# Redesigning a nanobody against a DUF982 protein

## The starting design

The starting design is a 118-residue nanobody (VHH) modelled against a DUF982 domain-containing protein from Hyphomicrobiales.

Target sequence: MVQRLDIRSARYDRMGECVLMNGRQITLAVTRDALEALYDRAFEPEEAVLKAVEEVRRLTRLAEIVPADDGRVLITREWLLNHGRYLPAGAQGR

Starting nanobody: QVKLEESGGGLVQAGGSLRLSCAASGRTDGITVVGWFRQTPGKERELVAAIVSRDDSTHYADSVKGRFTISRDNAKSTVYLQMNSLKPEDTAVYYCAAFDGRRQALYWGPGTQVTVSS

In silico complex, binder last:
Amino acid sequence: MVQRLDIRSARYDRMGECVLMNGRQITLAVTRDALEALYDRAFEPEEAVLKAVEEVRRLTRLAEIVPADDGRVLITREWLLNHGRYLPAGAQGR
Amino acid sequence: QVKLEESGGGLVQAGGSLRLSCAASGRTDGITVVGWFRQTPGKERELVAAIVSRDDSTHYADSVKGRFTISRDNAKSTVYLQMNSLKPEDTAVYYCAAFDGRRQALYWGPGTQVTVSS
């Protein structure tokens, strides 16, 4: 279990079009289009939140290799495409 | 192919408790996560609580943490939301939603009204 993130809550932020996942020390922001790249499908906001909750372990592992900025880790589609080696099967080369 | 029905809503005084039930019927073996959302008029649905089928891990909105508990009874294909220490701001229509990972589809119940009077 990743202790640094210890995700406790999730919500959808319409302004940023992302799922915000709050941990004890760090907030993880995963953009909707990053989730769409990871899972190769479109998501509505509510689907994105539930998918992020379901996949919190995978998202936490990804967050470990993204530099934090003021206590926030941001996972974007661009970052994922530039770091495809870290994607689980099915998402690479997308 | 999955039908969800909420029950347990109603009118309650602040400080009171309610237990919502979300009964799933049909082909429920593909459901991977169940969530409770709530909505007030003119606002978007917000996640209140979720439970992951694989390991029963739970997640809560900050506004309900410590007061609400989500749980699951696999034998009855039912997910519960125990709501304690209710506040007027908890007033909303509560919706159950279930994601079927095999069909890649989200299913919604029709919703149940919760009204917390001061």

Numbering runs sequentially along each chain rather than by an antibody scheme, and residues are the nanobody's unless marked as the target's. All structures and binding effects described here come from computer prediction, not from experiments.

The nanobody lies against a helical stretch of the target, from Glu46 to Glu54. Framework residues Phe37, Leu47 and Trp108 cover target Glu46, Val49 and Leu50. CDR1 meets target Leu50 and Glu54, CDR2 rests on target Val53, and CDR3 reaches target Arg41, Glu47 and Lys51. Framework Glu44 forms a salt bridge with target Arg14.

Each round makes several replacements in the current lead, the best design so far, and is judged against it.

## Round 1: Arg102Leu + Leu106Ala

Both positions lie in CDR3. Arg102 has no steady target contact, while Leu106 packs against target Glu47.

The variant ranks better and becomes the current lead. Leu102 also makes no steady contact, and the smaller Ala106 still meets target Glu47, so the contacts do not explain the gain.

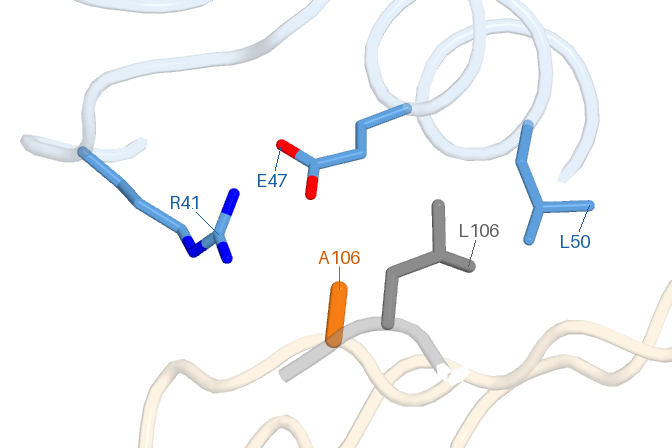
Leu106Ala near target Arg41, Glu47 and Leu50, with the old side chain gray, the new one orange and target residues blue. Here and below, any dashes link polar atoms that lie close in one sampled model; the text counts only contacts that most of the models share.

## Round 2: Val33Asp + Arg54Asp

Val33 in CDR1 packs against target Leu50 and Glu54. Arg54 in CDR2 only grazes target Glu54.

Predicted affinity decreases sharply, and the model finds no reliable binding arrangement. Two new carboxylates near a target glutamate plausibly bring repulsion, and aspartate is a poor neighbor for leucine.

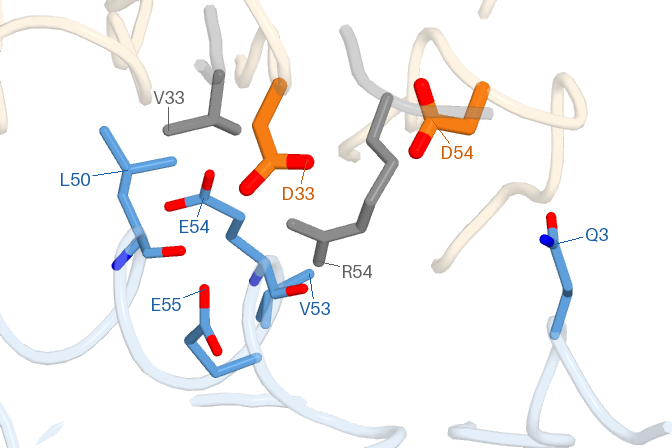
Val33Asp + Arg54Asp with target Leu50, Val53, Glu54 and Glu55.

## Round 3: His59Asn + Gln104Asn

His59 in CDR2 rests on target Val53. Gln104 in CDR3 hydrogen-bonds to the backbone of target Tyr39 and, through its own backbone, to target Arg41.

This design is a better predicted binder, and both replacements are carried forward. Asn59 keeps target Val53, adds packing on target Ser9 and hydrogen-bonds to the backbone of target Ala10. Asn104 gives up the bond to target Tyr39 but retains the one to target Arg41 and packs against that residue. Elsewhere, Val52 gains contact with target Val53, and Asp62 bonds to target Ser9. A short amide suits an exposed strand backbone, which may explain the gain, although neither replacement is tested alone.

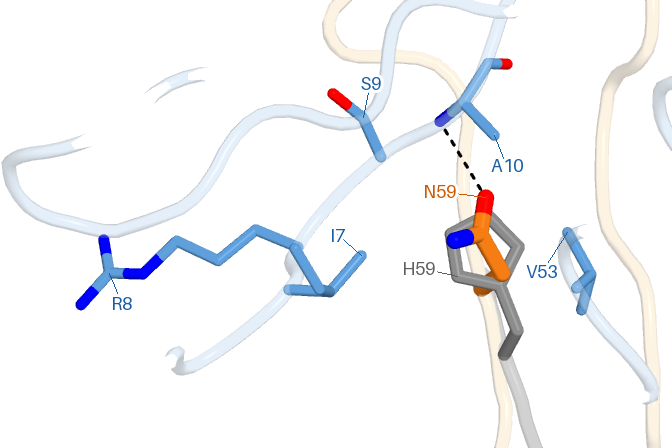
His59Asn with target Arg8, Ser9, Ala10 and Val53.

## Round 4: Thr32Lys + Ala50Tyr

Thr32 in CDR1 packs against target Glu54 and hydrogen-bonds to it. Ala50 in CDR2 lightly brushes target Leu50 and Val53.

The variant is far inferior by the score. Lys32 touches target Glu54 but forms neither a hydrogen bond nor a salt bridge. Tyr50 packs on target Val53, while Val52 loses that contact and Asn59 lets go of target Ser9 and Ala10. The large ring probably displaces its CDR2 neighbors.

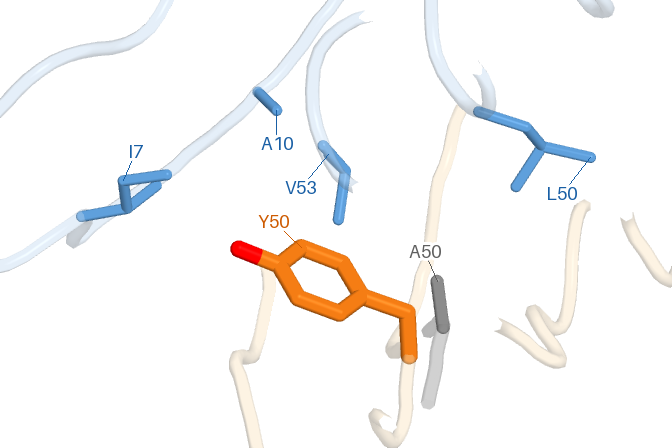
Ala50Tyr with target Ile7, Ala10, Leu50 and Val53.

## Round 5: Gly35Phe + Asp55Glu

Gly35 in CDR1 makes marginal contact with target Leu50, as Asp55 in CDR2 does with target Arg57.

By the model, this design is much less likely to bind, and it has no dependable placement. Aspartate to glutamate is a mild change, so the likelier problem is a ring where glycine left room for target Leu50.

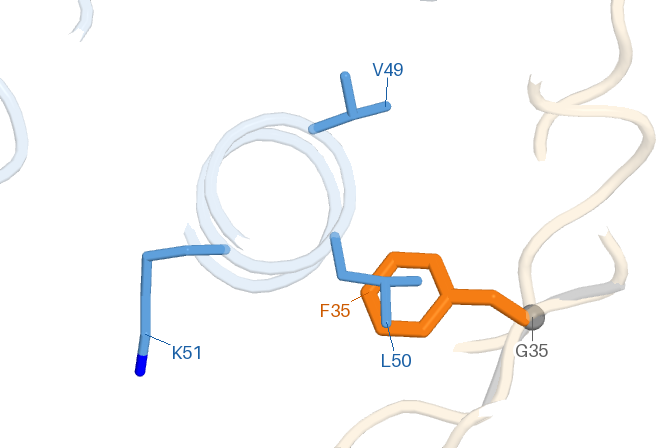
Gly35Phe, laid onto the earlier design's pose, with target Val49, Leu50 and Lys51.

## Round 6: Arg54Gly + Ala98Ser

Arg54 sits close to target Arg57, a like charge. Ala98 in CDR3 just reaches target Leu50.

The variant ranks worse. Gly54 has no steady contact, Ser98 remains marginal, and Asp62 loses its bond to target Ser9. Any relief of repulsion may be outweighed by a looser loop or by a hydroxyl beside leucine.

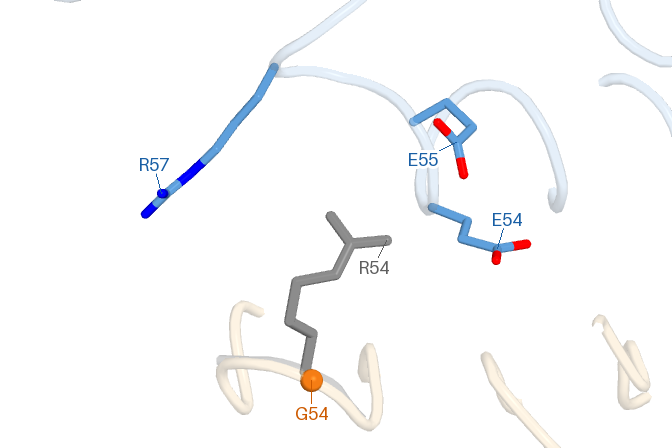
Arg54Gly with target Glu54, Glu55 and Arg57.

## Round 7: Val33Gln + Gly35Arg + Phe99Gln

Val33 covers target Leu50 and Glu54, and Gly35 skims target Leu50. Phe99 in CDR3 packs against target Arg41, Phe43 and Lys51.

Predicted affinity decreases greatly, and the nanobody adopts a different pose. Arg35 forms a salt bridge with target Glu54 and Gln99 meets target Leu50, but Gln33 has no steady partner. Long polar side chains probably fit this greasy patch poorly, and a new salt bridge does not compensate.

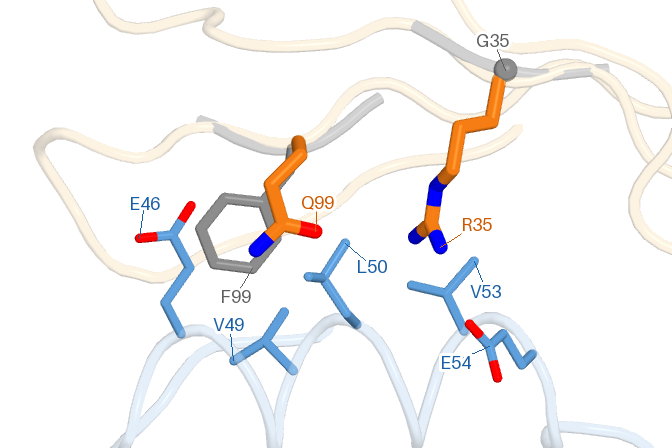
Phe99Gln and Gly35Arg, with the old binder laid onto the new pose, near target Val49, Leu50, Val53 and Glu54.

## Round 8: Arg54Ser + Phe99Met

Arg54 lies near target Arg57, and Phe99 contacts target Arg41, Phe43 and Lys51.

The variant ranks about the same, so the current lead stays. Ser54 has no steady contact. Met99 keeps target Phe43 and otherwise shifts to target Glu47 and Leu50, while Asn104 loses its backbone bond to target Arg41. Unless opposing effects cancel, neither the arginine nor the aromatic ring appears essential.

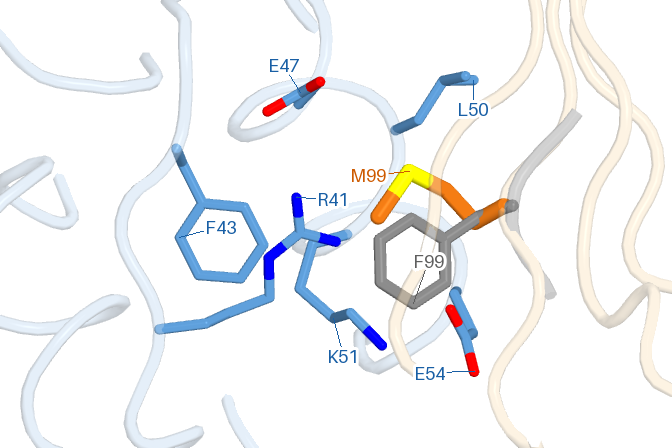
Phe99Met with target Arg41, Phe43, Glu47, Leu50 and Lys51.

## Round 9: Thr32Asn + Ala50Met

Thr32 hydrogen-bonds to target Glu54, and Ala50 sits at the edge of contact with target Leu50 and Val53.

The result is a much poorer predicted binder, which the model cannot place with confidence. Asparagine may miss the geometry of threonine's bond, or methionine may crowd the helix. The pair cannot distinguish these explanations.

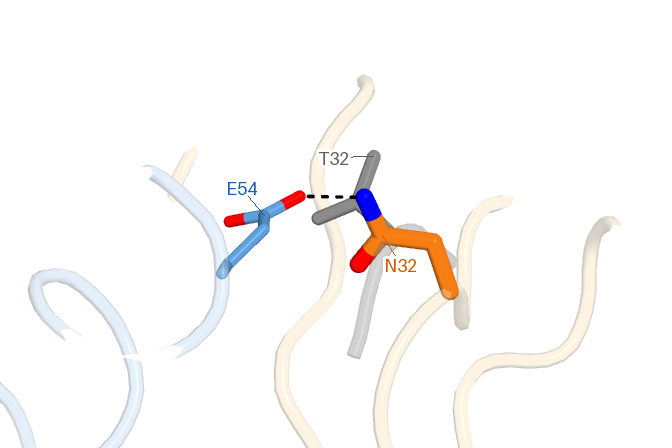
Thr32Asn beside target Glu54.

## Round 10: Asp55Tyr + Asn104Tyr

Asp55 hardly reaches target Arg57. Asn104 packs on target Arg41 and bonds to it through its own backbone.

This design ranks far worse. Tyr55 packs against target Arg57, and Tyr104 preserves both interactions with target Arg41. Thr32 stops packing on target Glu54, and Arg54 moves away from target Arg57. These modest changes do not account for so large a drop.

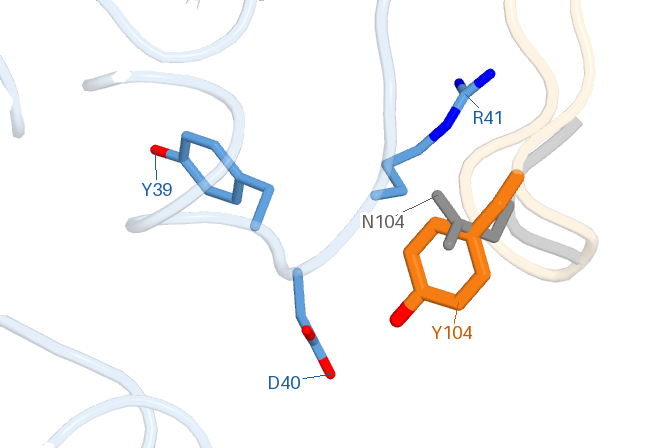
Asn104Tyr with target Tyr39, Asp40 and Arg41.

## Round 11: Gly35Asn + Val52Ile + Asn59Asp

Gly35 lies beside target Leu50, and Val52 packs on target Val53. Asn59 contacts target Ser9 and Val53 and bonds to the backbone of target Ala10.

The variant is far inferior by the score, with no trustworthy pose. Aspartate lacks asparagine's side-chain hydrogen-bond donor, and the other two replacements add bulk against the helix. Any of these could contribute.

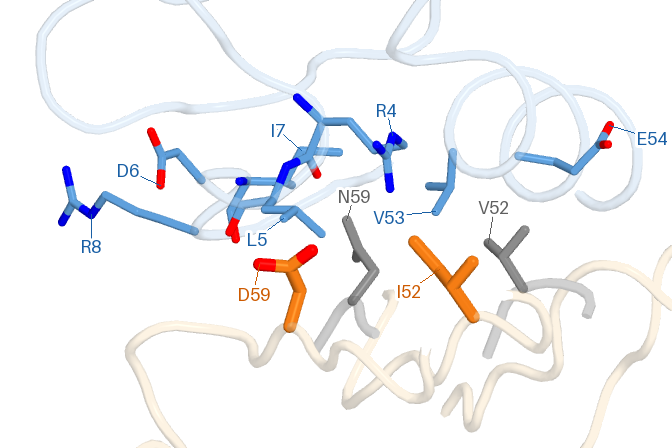
Asn59Asp and Val52Ile with target Ile7, Arg8, Val53 and Glu54.

## Round 12: Gly35Leu + Asn59Ser

Gly35 again offers only a light touch on target Leu50, while Asn59 spans target Ser9, Ala10 and Val53.

The model rates binding as much less likely and settles on no reliable complex. Serine may be too short to reach the strand. Large losses have also accompanied aromatic, charged, polar and now aliphatic residues at position 35, which suggests a lack of space.

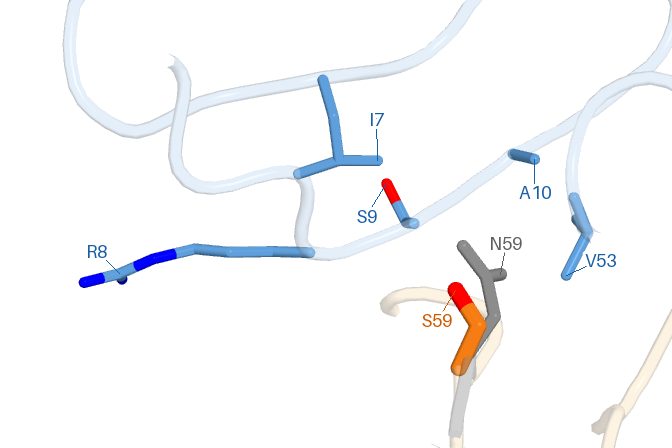
Asn59Ser, laid onto the earlier design's pose, with target Arg8, Ser9, Ala10 and Val53.

## Round 13: Val33Ile + Gly35Phe

These CDR1 positions both face target Leu50, with Val33 also packing on target Glu54.

Predicted affinity decreases steeply, and the placement is uncertain. Phe35 is shared with round 5 and is the stronger suspect, though isoleucine adds bulk to the same patch.

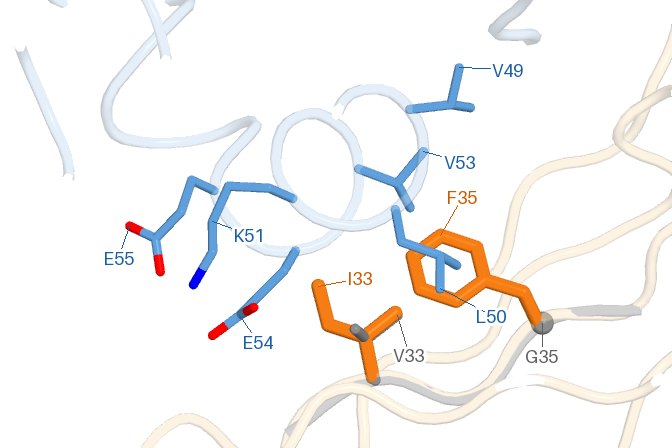
Val33Ile + Gly35Phe, laid onto the earlier design's pose, with target Leu50, Lys51, Val53 and Glu54.

## Round 14: Val33Ile + Asp55Tyr + Asn59Asp

Val33 contacts target Leu50 and Glu54, Asp55 grazes target Arg57, and Asn59 links target Val53 to the strand at target Ser9 and Ala10.

The variant ranks far worse and yields no credible pose. Each replacement has already appeared in another heavily penalized combination, so none can be singled out.

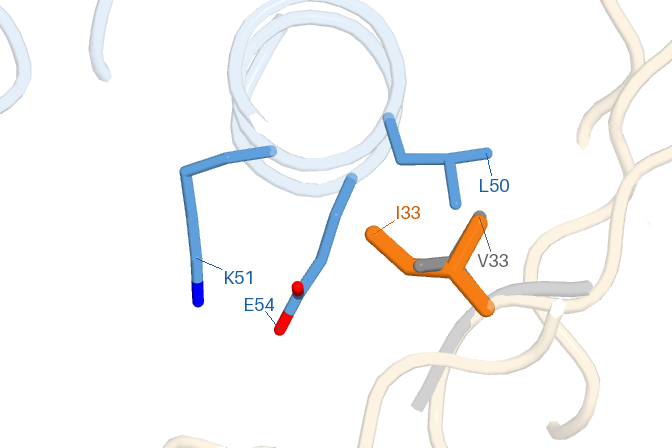
Val33Ile, laid onto the earlier design's pose, with target Leu50, Lys51 and Glu54.

## Round 15: Ala50Lys + Asn104Pro

Ala50 lies just within reach of target Leu50 and Val53. Asn104 holds target Arg41 by packing and a backbone bond.

This is a far poorer predicted binder, again without a dependable pose. Lysine would put a charge against hydrophobic side chains, while proline removes a backbone NH and may bend CDR3 away.

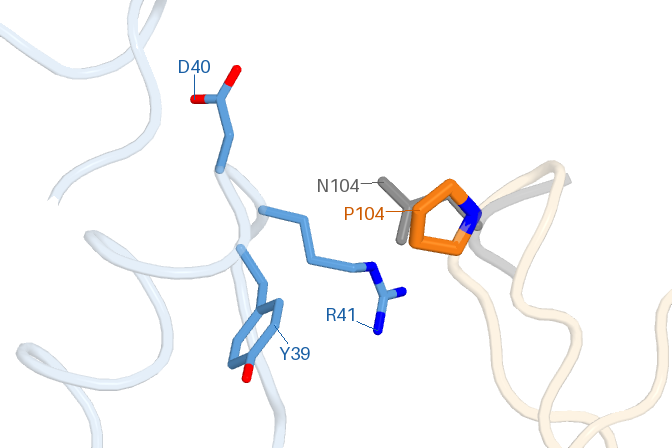
Asn104Pro, laid onto the earlier design's pose, with target Tyr39, Asp40 and Arg41.

## Round 16: Val33Tyr + Arg54Tyr

Val33 sits on target Leu50 and Glu54, and Arg54 is near target Arg57.

By the score, the variant is greatly inferior. The pose changes, leaving Tyr33 on target Leu50 alone and Tyr54 without a steady partner. Since position 54 appears to tolerate serine, a ring too large for position 33 is a reasonable, unproven explanation.

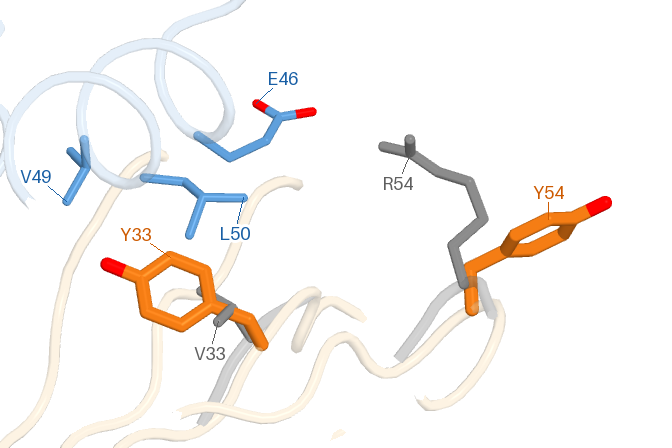
Val33Tyr + Arg54Tyr, with the old binder laid onto the new pose, near target Glu46, Val49 and Leu50.

## Round 17: Ala50Tyr + Phe99Ile

Ala50 brushes target Leu50 and Val53, while Phe99 lies against target Arg41, Phe43 and Lys51.

Predicted affinity decreases. Tyr50 packs on target Leu50 and Val53 and bonds to the backbone of target Ile7, and Ile99 contacts target Leu50 and Lys51. Arg45 gains a salt bridge with target Glu46, and Asn59 shifts from target Ser9 to Arg8. However, Leu47 loses target Val49, and Val52 loses target Val53. As in round 4, tyrosine seems to gain contacts at its neighbors' expense.

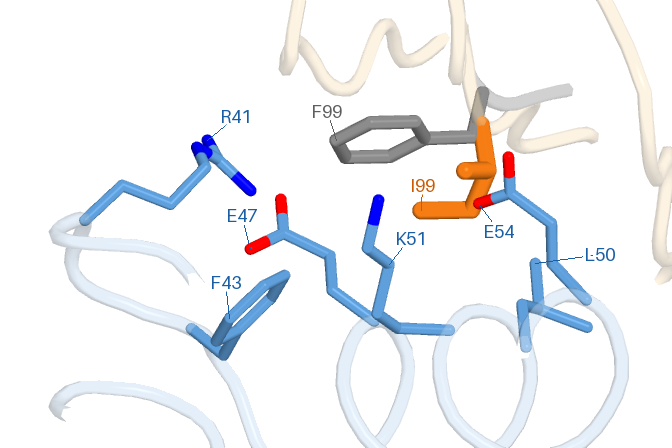
Phe99Ile with target Arg41, Phe43, Leu50 and Lys51.

## Round 18: Val33Thr + Phe99Leu + Ala106Phe

Val33 packs on target Leu50 and Glu54, Phe99 on target Arg41, Phe43 and Lys51, and Ala106 on target Glu47.

By the model, this design is more likely to bind, and it becomes the current lead. Thr33, similar in shape to valine, gives up target Leu50 but adds a hydrogen bond to target Glu54. Leu99 lies along target Glu47, Leu50, Lys51 and Glu54, and Phe106 covers target Glu46 and Glu47. Thr32 no longer packs on target Glu54, Arg45 leaves target Glu46, and Arg54 moves away from target Arg57. Closer fit to the helix probably explains the gain, with credit shared among three untested possibilities: the hydroxyl, the leucine and the ring.

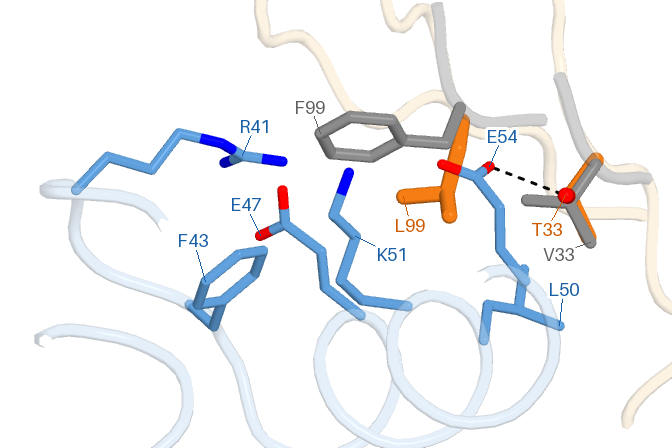
Phe99Leu and Val33Thr with target Glu47, Leu50, Lys51 and Glu54.

## The final design

The best design overall comes from round 18. It ranks far better than the start, and its interface is predicted with confidence. It carries Val33Thr + His59Asn + Phe99Leu + Arg102Leu + Gln104Asn + Leu106Phe.

Final nanobody: QVKLEESGGGLVQAGGSLRLSCAASGRTDGITTVGWFRQTPGKERELVAAIVSRDDSTNYADSVKGRFTISRDNAKSTVYLQMNSLKPEDTAVYYCAALDGLRNAFYWGPGTQVTVSS

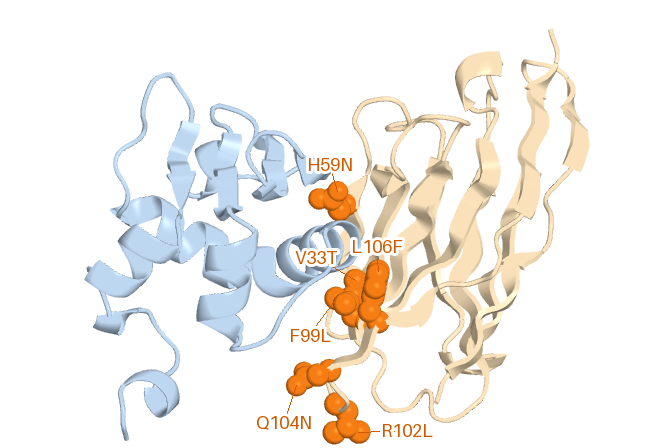
The final complex, with the target pale blue, the binder pale orange and side chains that differ from the start as orange spheres.

## What this target wants from a binder

The predictions favor close, mostly hydrophobic coverage of the target helix. Phe37, Leu47, Val52, Leu99, Phe106 and Trp108 supply it, packing on target Val49, Leu50 and Val53 and along the neighboring glutamate and lysine side chains.

Around this core, they favor short polar residues: Thr32 and Thr33 bonding to target Glu54, Asn59 and Asp62 meeting the target strand at Ser9 and Ala10, and Asn104 against target Arg41. Glu44 keeps its salt bridge with target Arg14.

They disfavor anything larger than Gly35 or Ala50, and a charged or larger residue at position 33. Because replacements always come in combination, these preferences are inferences from recurring patterns. New contacts offer little predicted benefit when they push the nanobody off the helix.